# Minibinder variants against a transglycosylase SLT domain-containing protein

The target was a transglycosylase SLT domain-containing protein from Rhodospirillales.

Target sequence: MALPGSLAAGETPDSPWTLCREATGQAEQARNLPPHLLTAIARTESGRWHADSSETLAWPWTVMAEGKGRFLPSKAAAIDTVRQLQARGVRNIDVGCMQVNLHHHATAFASLEAAFDPQVNVAYAADFLVALREEARSWTRAVGQYHSRQAIRGNGYRAKVFKAWREARHRANRTRQAALKAAREAEKNSDS

Starting binder: SESEIDLEFTEEEFRALSRSDLLILIIVIVEEYLLSLGDPERAARLKKDVEKGKRIFYENFLQ

Predicted starting complex, target first:
């Protein structure tokens, strides 16, 4: 019953570039979320330009604090960065694929190791989004509330999320059409 | 349905967007409208949002 992970062209399953998208895809299916919606949020929150595939991909080792976003090279480096910020008394820190705010969501994670685990980070954010949807009874309002609890201006955020959502749908459709074409060509060749 | 994105935006929400953000959002809604032609109720709702977005774009950014 498991669905295959979605991989960007030219990437391996162990690349940090795939970790957030794999987690968000799984969370979308497991919770029956609108396809690609959580992936679009992740891309908006922790998106990093990936030159090799010419796309913006969510980055799991992302830390935002003090108005400054950082894409760290590893989980360990990201954890160390957060520990240094906390040692200086900084509390308003967003972490990981979904940029979960550690001050607003103080009890979300048992440890920084958990906070930067892509599956754990994404699962928490997915459950939070579902709760927002239940309260707002609208996905578009839930998306705005996901961000506006941490920022005053939410309207531009929603536009960015739904732009990313459209791009994800277009990519999925192109992938599906390419797979169908390859399957038809393989069938023709095997009949000869 | 519960997994279906509503894409319903208020006039206030549209007016708060920049020119480029509003244009992008109108395109998103138009594409969803076109995909929804087999669901007349949803298509009608989305068409109203397309027309609302177009009107506000004209009012705010074209003279």
């Amino acid at each position: 019953m498991a669905l295959p992970g979605s991989l960007a062209a030219g990437e391996t399953p162990d690349s940090p570039w795939t970790l957030c998208r794999e987690a968000t895809g799984q969370a979308e299916q497991a919770r029956n979320l609108p396809p690609h919606l959580l992936t679009a949020i992740a891309r908006t929150e922790s998106g990093r330009w990936h030159a090799d595939s010419s796309e913006t991909l969510a980055w799991p080792w992302t830390v935002m604090a003090e108005g400054k976003g950082r894409f760290l090279p590893s989980k360990a480096a990201a954890i160390d960065t957060v520990r240094q910020l906390q040692a200086r008394g900084v509390r308003n820190i967003d972490v990981g694929c979904m940029q979960v705010n550690l001050h607003h969501h103080a009890t979300a994670f048992a440890s920084l190791e958990a906070a930067f685990d892509p599956q754990v980070n994404v699962a928490y954010a997915a459950d939070f989004l579902v709760a927002l949807r239940e309260e707002a009874r609208s996905w578009t309002r839930a998306v705005g509330q996901y961000h506006s609890r941490q920022a005053i201006r939410g309207n531009g955020y929603r536009a960015k999320v739904f732009k990313a959502w459209r791009e994800a749908r277009h990519r999925a459709n192109r992938t599906r059409q390419a797979a169908l074409k390859a399957a038809r060509e393989a069938e023709k060749n095997s009949d000869s | 349905s519960e997994s279906e994105i509503d894409l319903e935006f208020t006039e206030e929400e549209f007016r708060a967007l920049s020119r480029s953000d509003l244009l992008i959002l109108i395109i998103v809604i138009v594409e969803e409208y076109l995909l929804s032609l087999g669901d007349p109720e949803r298509a009608a709702r989305l068409k109203k949002d397309v027309e609302k977005g177009k009107r506000i774009f004209y009012e705010n950014f074209l003279q």

No binding experiment supports these structures or outcomes; all are computed predictions.

1. D6T/E32S ranked worse than the starting design, which remained the incumbent. The mutations removed negative charges from the binder's N-terminal loop and second helix. Neither design could be placed reliably on the target, so contacts could not explain the difference.

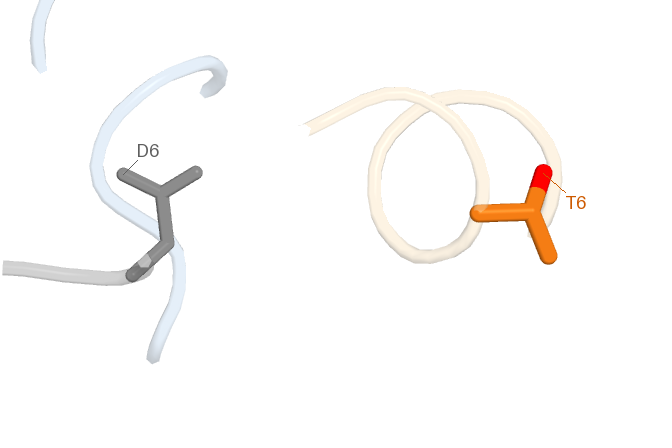
D6T is shown with the old binder laid onto the new pose, the old side chain gray and the new one orange; target residues, blue elsewhere, are too distant to be drawn. Throughout, dashed lines are the polar contacts of just the one model drawn; the description keeps to bonds found in a majority of the models.

2. D21H/I27D was inferior to the incumbent by the score. Within the binder's second helix, an acid became an imidazole and a hydrophobic side chain became an acid. The binding geometry was uncertain before and after, leaving the cause open.

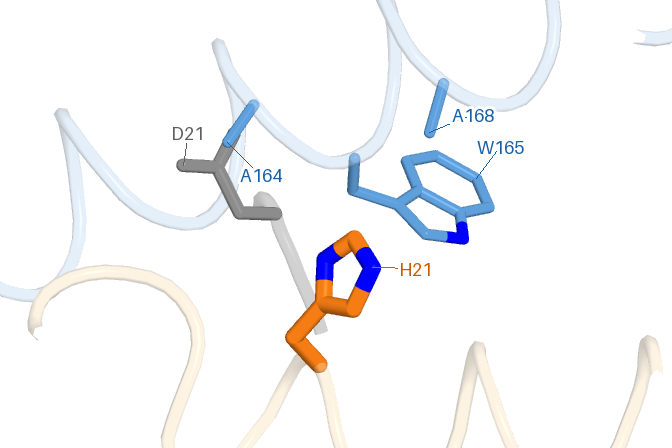
D21H is shown with target Ala164, Trp165 and Ala168, the old binder laid onto the new pose.

3. With L7E, predicted affinity was lower. Glutamate put a charge where the binder's N-terminal loop had carried a hydrophobic leucine. This suggested a preference for a nonpolar residue there, although neither model gave dependable contacts.

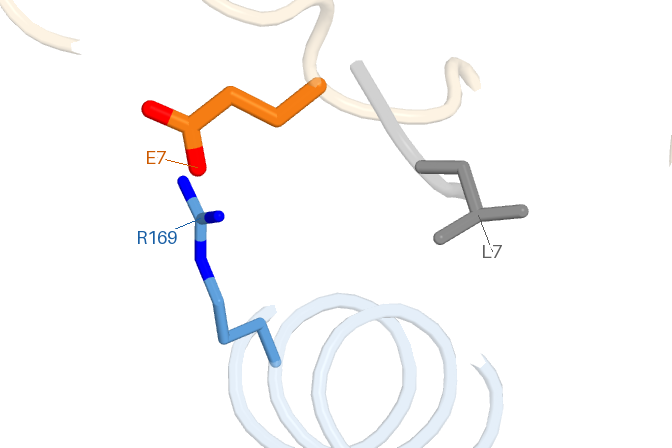
L7E appears with target Arg169, the old binder laid onto the new pose.

4. S3M/L25F ranked worse than the incumbent. A small polar residue in the binder's loop became long and hydrophobic, while a leucine in the second helix became aromatic. The binder's placement stayed unresolved, and the effects could not be separated.

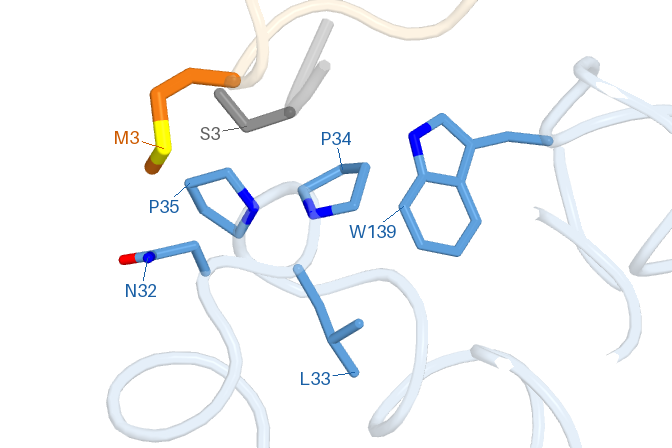
S3M is shown with target residues Asn32 through Pro35 and Trp139.

5. D6Q was inferior by the score. Glutamine lengthened this loop side chain and removed its charge. Either property of binder Asp6 might have mattered, but the models were too uncertain to tell which.

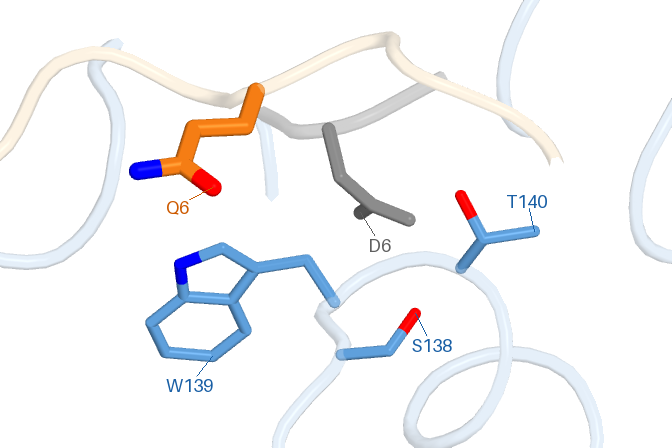
D6Q appears beside target Ser138, Trp139 and Thr140.

6. For I27D alone, predicted affinity was lower. There were no trustworthy contacts to compare. Aspartate is generally unfavorable within a helix, so it may have unsettled the binder's second helix, here and in design 2.

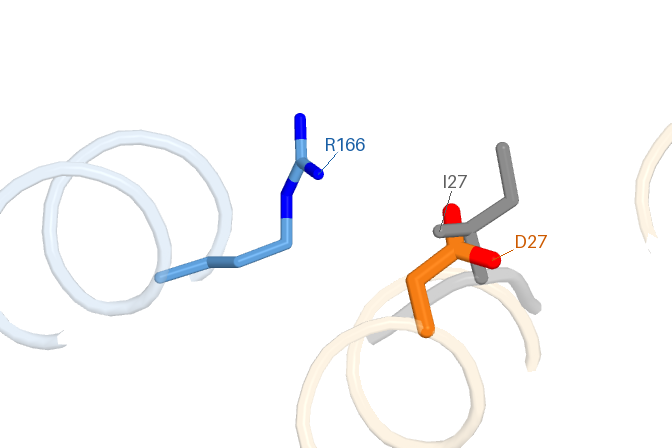
I27D is shown with target Arg166.

7. E13S/V28Y ranked worse, and the starting design was retained. The binder lost an acid from its first helix and gained a bulky aromatic ring on its second. Without a well-defined complex, no structural cause could be assigned.

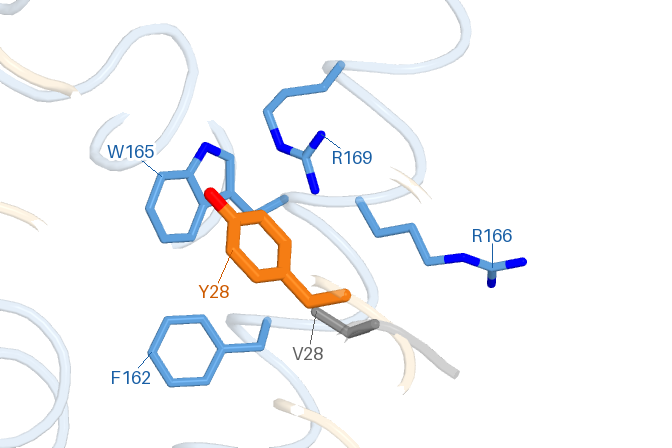
V28Y appears with target Phe162, Trp165, Arg166 and Arg169.

8. S3N was far superior by the score and became the incumbent. The binder, previously of uncertain placement, now docked in a well-defined way, with Asn3 in its N-terminal loop resting against target Pro34. Asparagine is polar like serine but reaches farther, which may have suited this target loop. That contact alone hardly explained so large a gain.

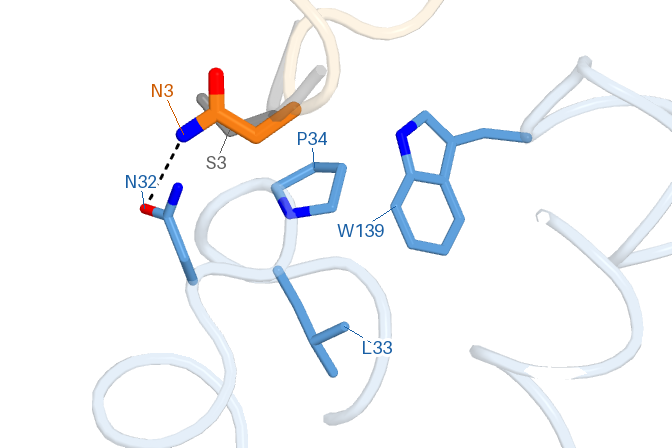
S3N is shown with target Asn32, Leu33, Pro34 and Trp139.

9. When D21N/L35F was added to the new incumbent, the modelled interface deteriorated sharply. In the binder's second helix, Asp21 had lain against target Ala159 and formed a salt bridge with target Lys160, whereas Leu35 had only grazed target Arg169. The variant had no reliable placement. Neutralizing the bridging acid was a plausible cause, although the larger phenylalanine could also have contributed.

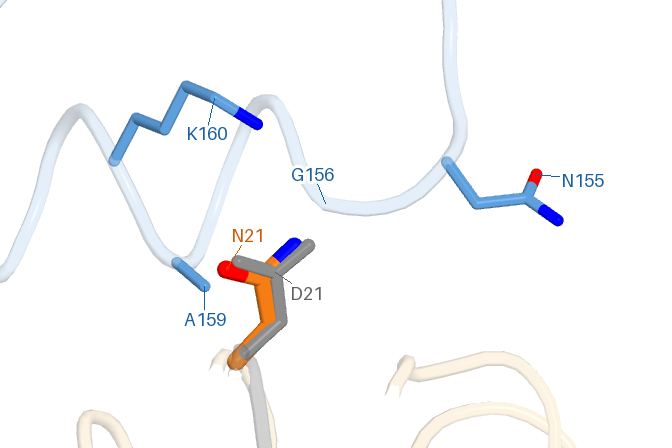
D21N is laid onto the earlier pose beside target Asn155, Gly156, Ala159 and Lys160.

10. E2L/D21Y ranked far worse, and its docking was uncertain. Binder Glu2 had hydrogen-bonded to target Trp139 through its own backbone, which leucine could in principle also do. Tyrosine, however, could not replace the salt bridge from binder Asp21 to target Lys160. Designs 9 and 10 thus both pointed toward an acid at position 21, though neither isolated it.

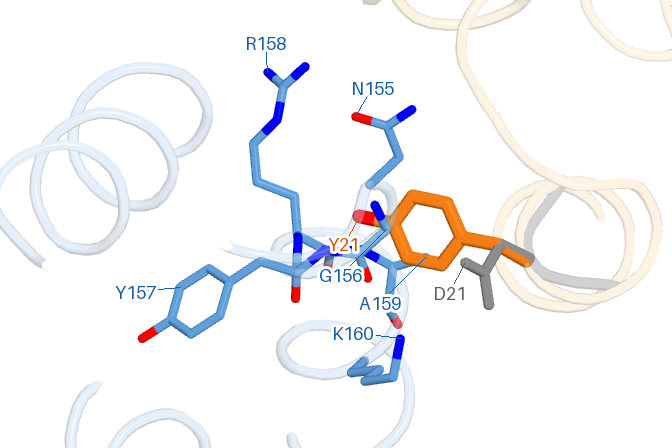
D21Y is laid onto the earlier pose beside target residues Asn155 through Lys160.

11. Predicted affinity was much lower with D6M/T10Y. Binder Asp6 had hydrogen-bonded to target Ser138 and Thr140 and to the backbone of Trp139 and Thr140, while the binder's loop residue Thr10 had made no lasting contact. Methionine cannot reproduce such a polar network, which probably explained why the variant lost its defined pose. An effect of the new tyrosine could not be excluded.

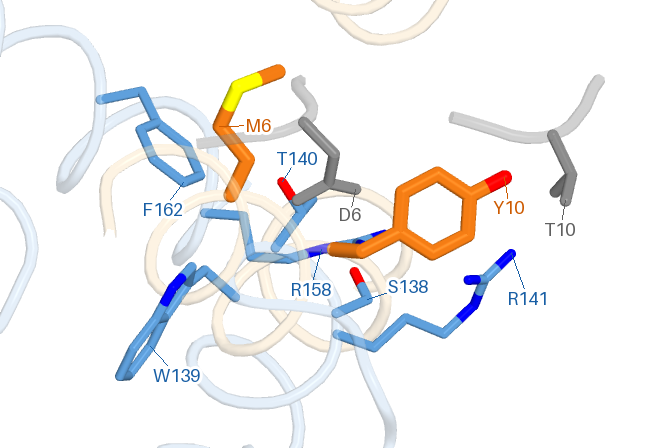
D6M/T10Y is laid onto the earlier pose with target residues Ser138 through Arg141, Arg158 and Phe162.

12. N3M/I5Y was far inferior by the score. In the binder's loop, Asn3 had touched target Pro34, and Ile5 had nestled among target Pro34, Leu37, Phe162 and Trp165. The variant could not be positioned with confidence. Tyrosine may have been too large or polar for that hydrophobic patch, and the design also gave up the asparagine favored in design 8.

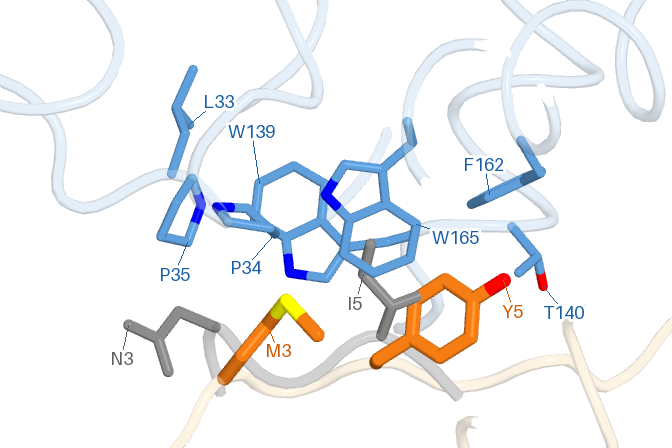
N3M/I5Y appears with target residues including Pro34, Trp139, Phe162 and Trp165.

13. With L17H/E31A, the modelled interface deteriorated greatly and the pose became unreliable. The binder's loop residue Leu17 had merely brushed target Gly156. Glu31, in its second helix, had lain against target Arg166 and His170, forming a salt bridge with the former and a hydrogen bond with the latter. Alanine can make neither side-chain bond, so E31A seemed the likelier cause.

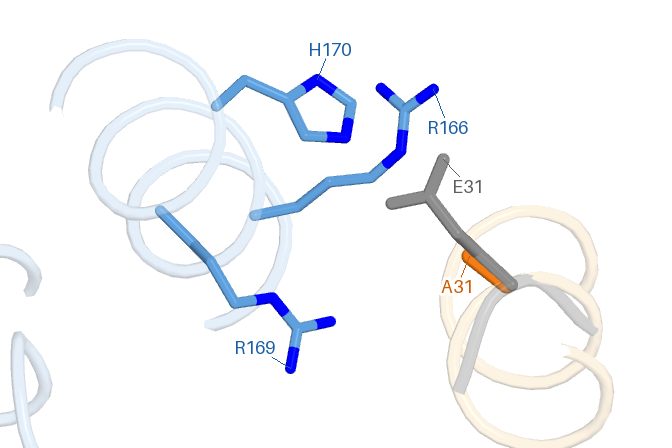
E31A is laid onto the earlier pose beside target Arg166, Arg169 and His170.

14. E13D/L25K ranked far worse. Glu13 in the binder's first helix had formed a salt bridge with target Arg158, and Leu25 in its second had packed against target Ala159 and Phe162. No dependable arrangement remained. Aspartate kept the charge but may have lacked the reach, while lysine brought a charge to a nonpolar contact; either could have accounted for the decline.

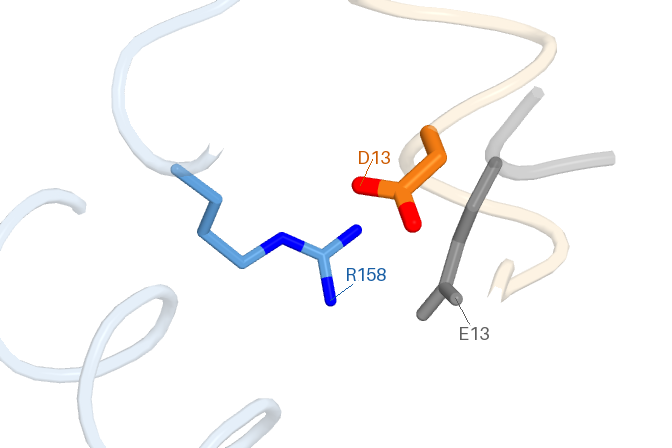
E13D is laid onto the earlier pose beside target Arg158.

15. L25I/V30T was superior by the score, and both second-helix mutations joined S3N in the incumbent. Binder Ile25 met target Ala159 and Phe162 as leucine had, preserving the hydrophobic contact with a different shape. Position 30 had no persistent target partner as valine or threonine. Elsewhere, binder Asn3 gained packing against target Asn32, and binder Ile27 against target Arg166. A subtle reseating may have helped, but neither mutation could be credited alone.

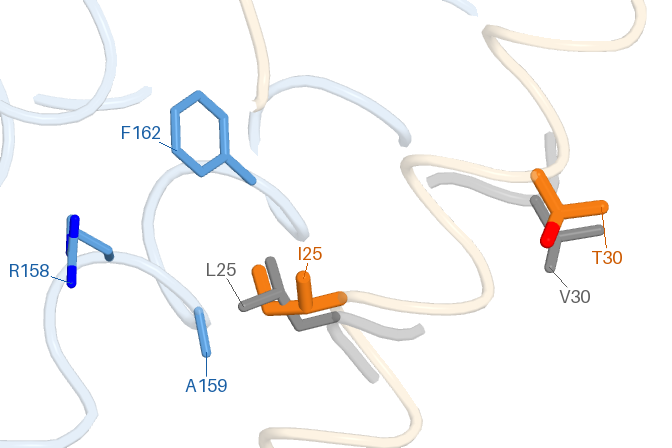
L25I/V30T is shown with target Arg158, Ala159 and Phe162.

16. I5M/I27F had much lower predicted affinity than the incumbent. Binder Ile5 had occupied the target patch of Pro34, Leu37, Phe162 and Trp165, and binder Ile27 had leaned on target Arg166. Both replacements were hydrophobic, yet the docking became uncertain. Shape therefore appeared to matter at one or both positions, since methionine is more flexible than isoleucine and phenylalanine bulkier.

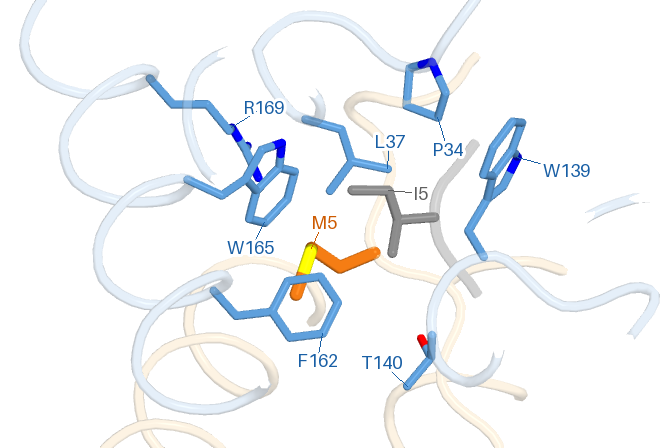
I5M is laid onto the earlier pose among target residues including Pro34, Leu37, Phe162 and Trp165.

17. With L7W/D49Q, the modelled interface improved greatly, and this design became the incumbent. Binder Trp7 kept leucine's backbone hydrogen bond to target Thr140 and its packing against Phe162, and also reached target Trp165. Position 49, in the binder's third helix, had no stable target contact before or after. Binder Glu31 gained a salt bridge with target Arg169, and binder Glu32 settled against target Trp165. In exchange, binder Ile5, Ile27 and Val28 lost packing against target Leu37, Arg166 and Phe162, respectively. The broad indole ring spanning the target's aromatic residues offered the likeliest explanation, although L7W was not tested alone.

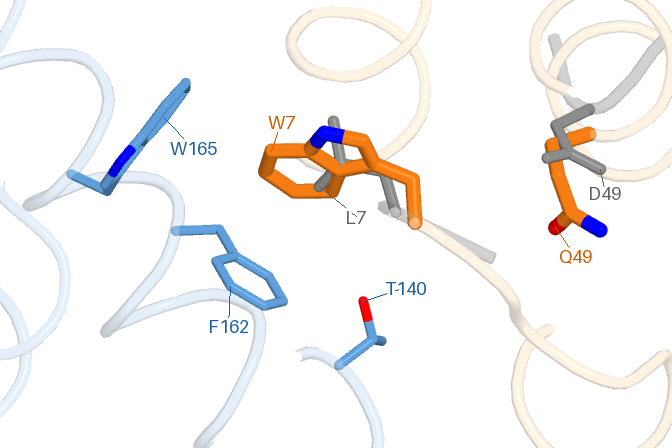
L7W/D49Q is shown with target Thr140, Phe162 and Trp165.

18. I5L/I27D ranked worse, leaving the incumbent in place. Binder Leu5 retained contact with target Pro34, Phe162 and Trp165 but traded Trp139 for Leu37. Binder Asp27 formed a salt bridge with target Arg166, which isoleucine had only skimmed. The altered loop packing, or the cost of aspartate in a helix suggested by design 6, may have outweighed any benefit from the new charge pair.

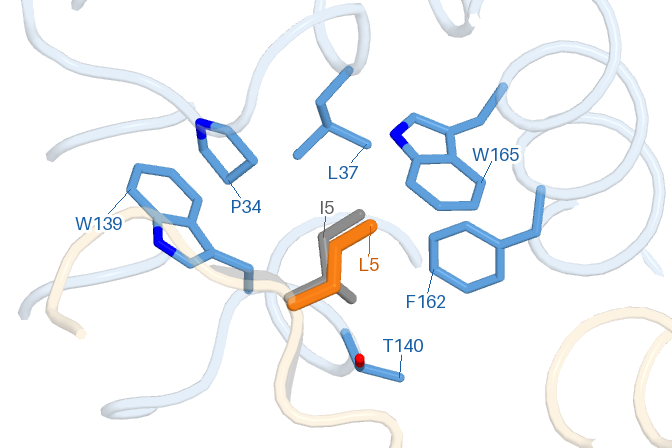
I5L appears with target Pro34, Leu37, Trp139, Thr140, Phe162 and Trp165.

The best design overall was design 17, which carried S3N/L7W/L25I/V30T/D49Q. It ranked far better than the start and had a confidently predicted interface.

Final binder: SENEIDWEFTEEEFRALSRSDLLIIIIVITEEYLLSLGDPERAARLKKQVEKGKRIFYENFLQ

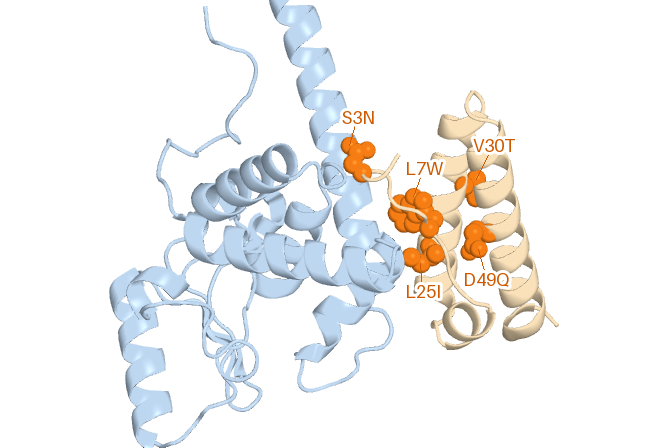
The final complex is shown with the target pale blue, the binder pale orange and the side chains that differ from the start as orange spheres.

The predictions favored a binder that covered target Phe162 and Trp165 and their surroundings with well-fitted hydrophobic side chains: Ile5, Trp7 and Phe9 from its loop, and Ile25 and Val28 from its second helix. Short polar residues suited the target's loops, with binder Asn3 hydrogen-bonding to target Asn32, and binder Asp6 to target Ser138 through Thr140. Acids matched the target's arginines: binder Glu13 paired with Arg141 and Arg158, Glu31 with Arg166 and Arg169, and Glu32 with Arg169. Designs retaining binder Asp21, beside target Ala159, were also preferred.

Single mutations argued against glutamate at binder position 7, glutamine at 6 and aspartate at 27. Paired mutations argued, less specifically, against replacing Ile5, placing lysine or phenylalanine at 25, shortening Glu13, or removing the acids at 21, 31 and 32.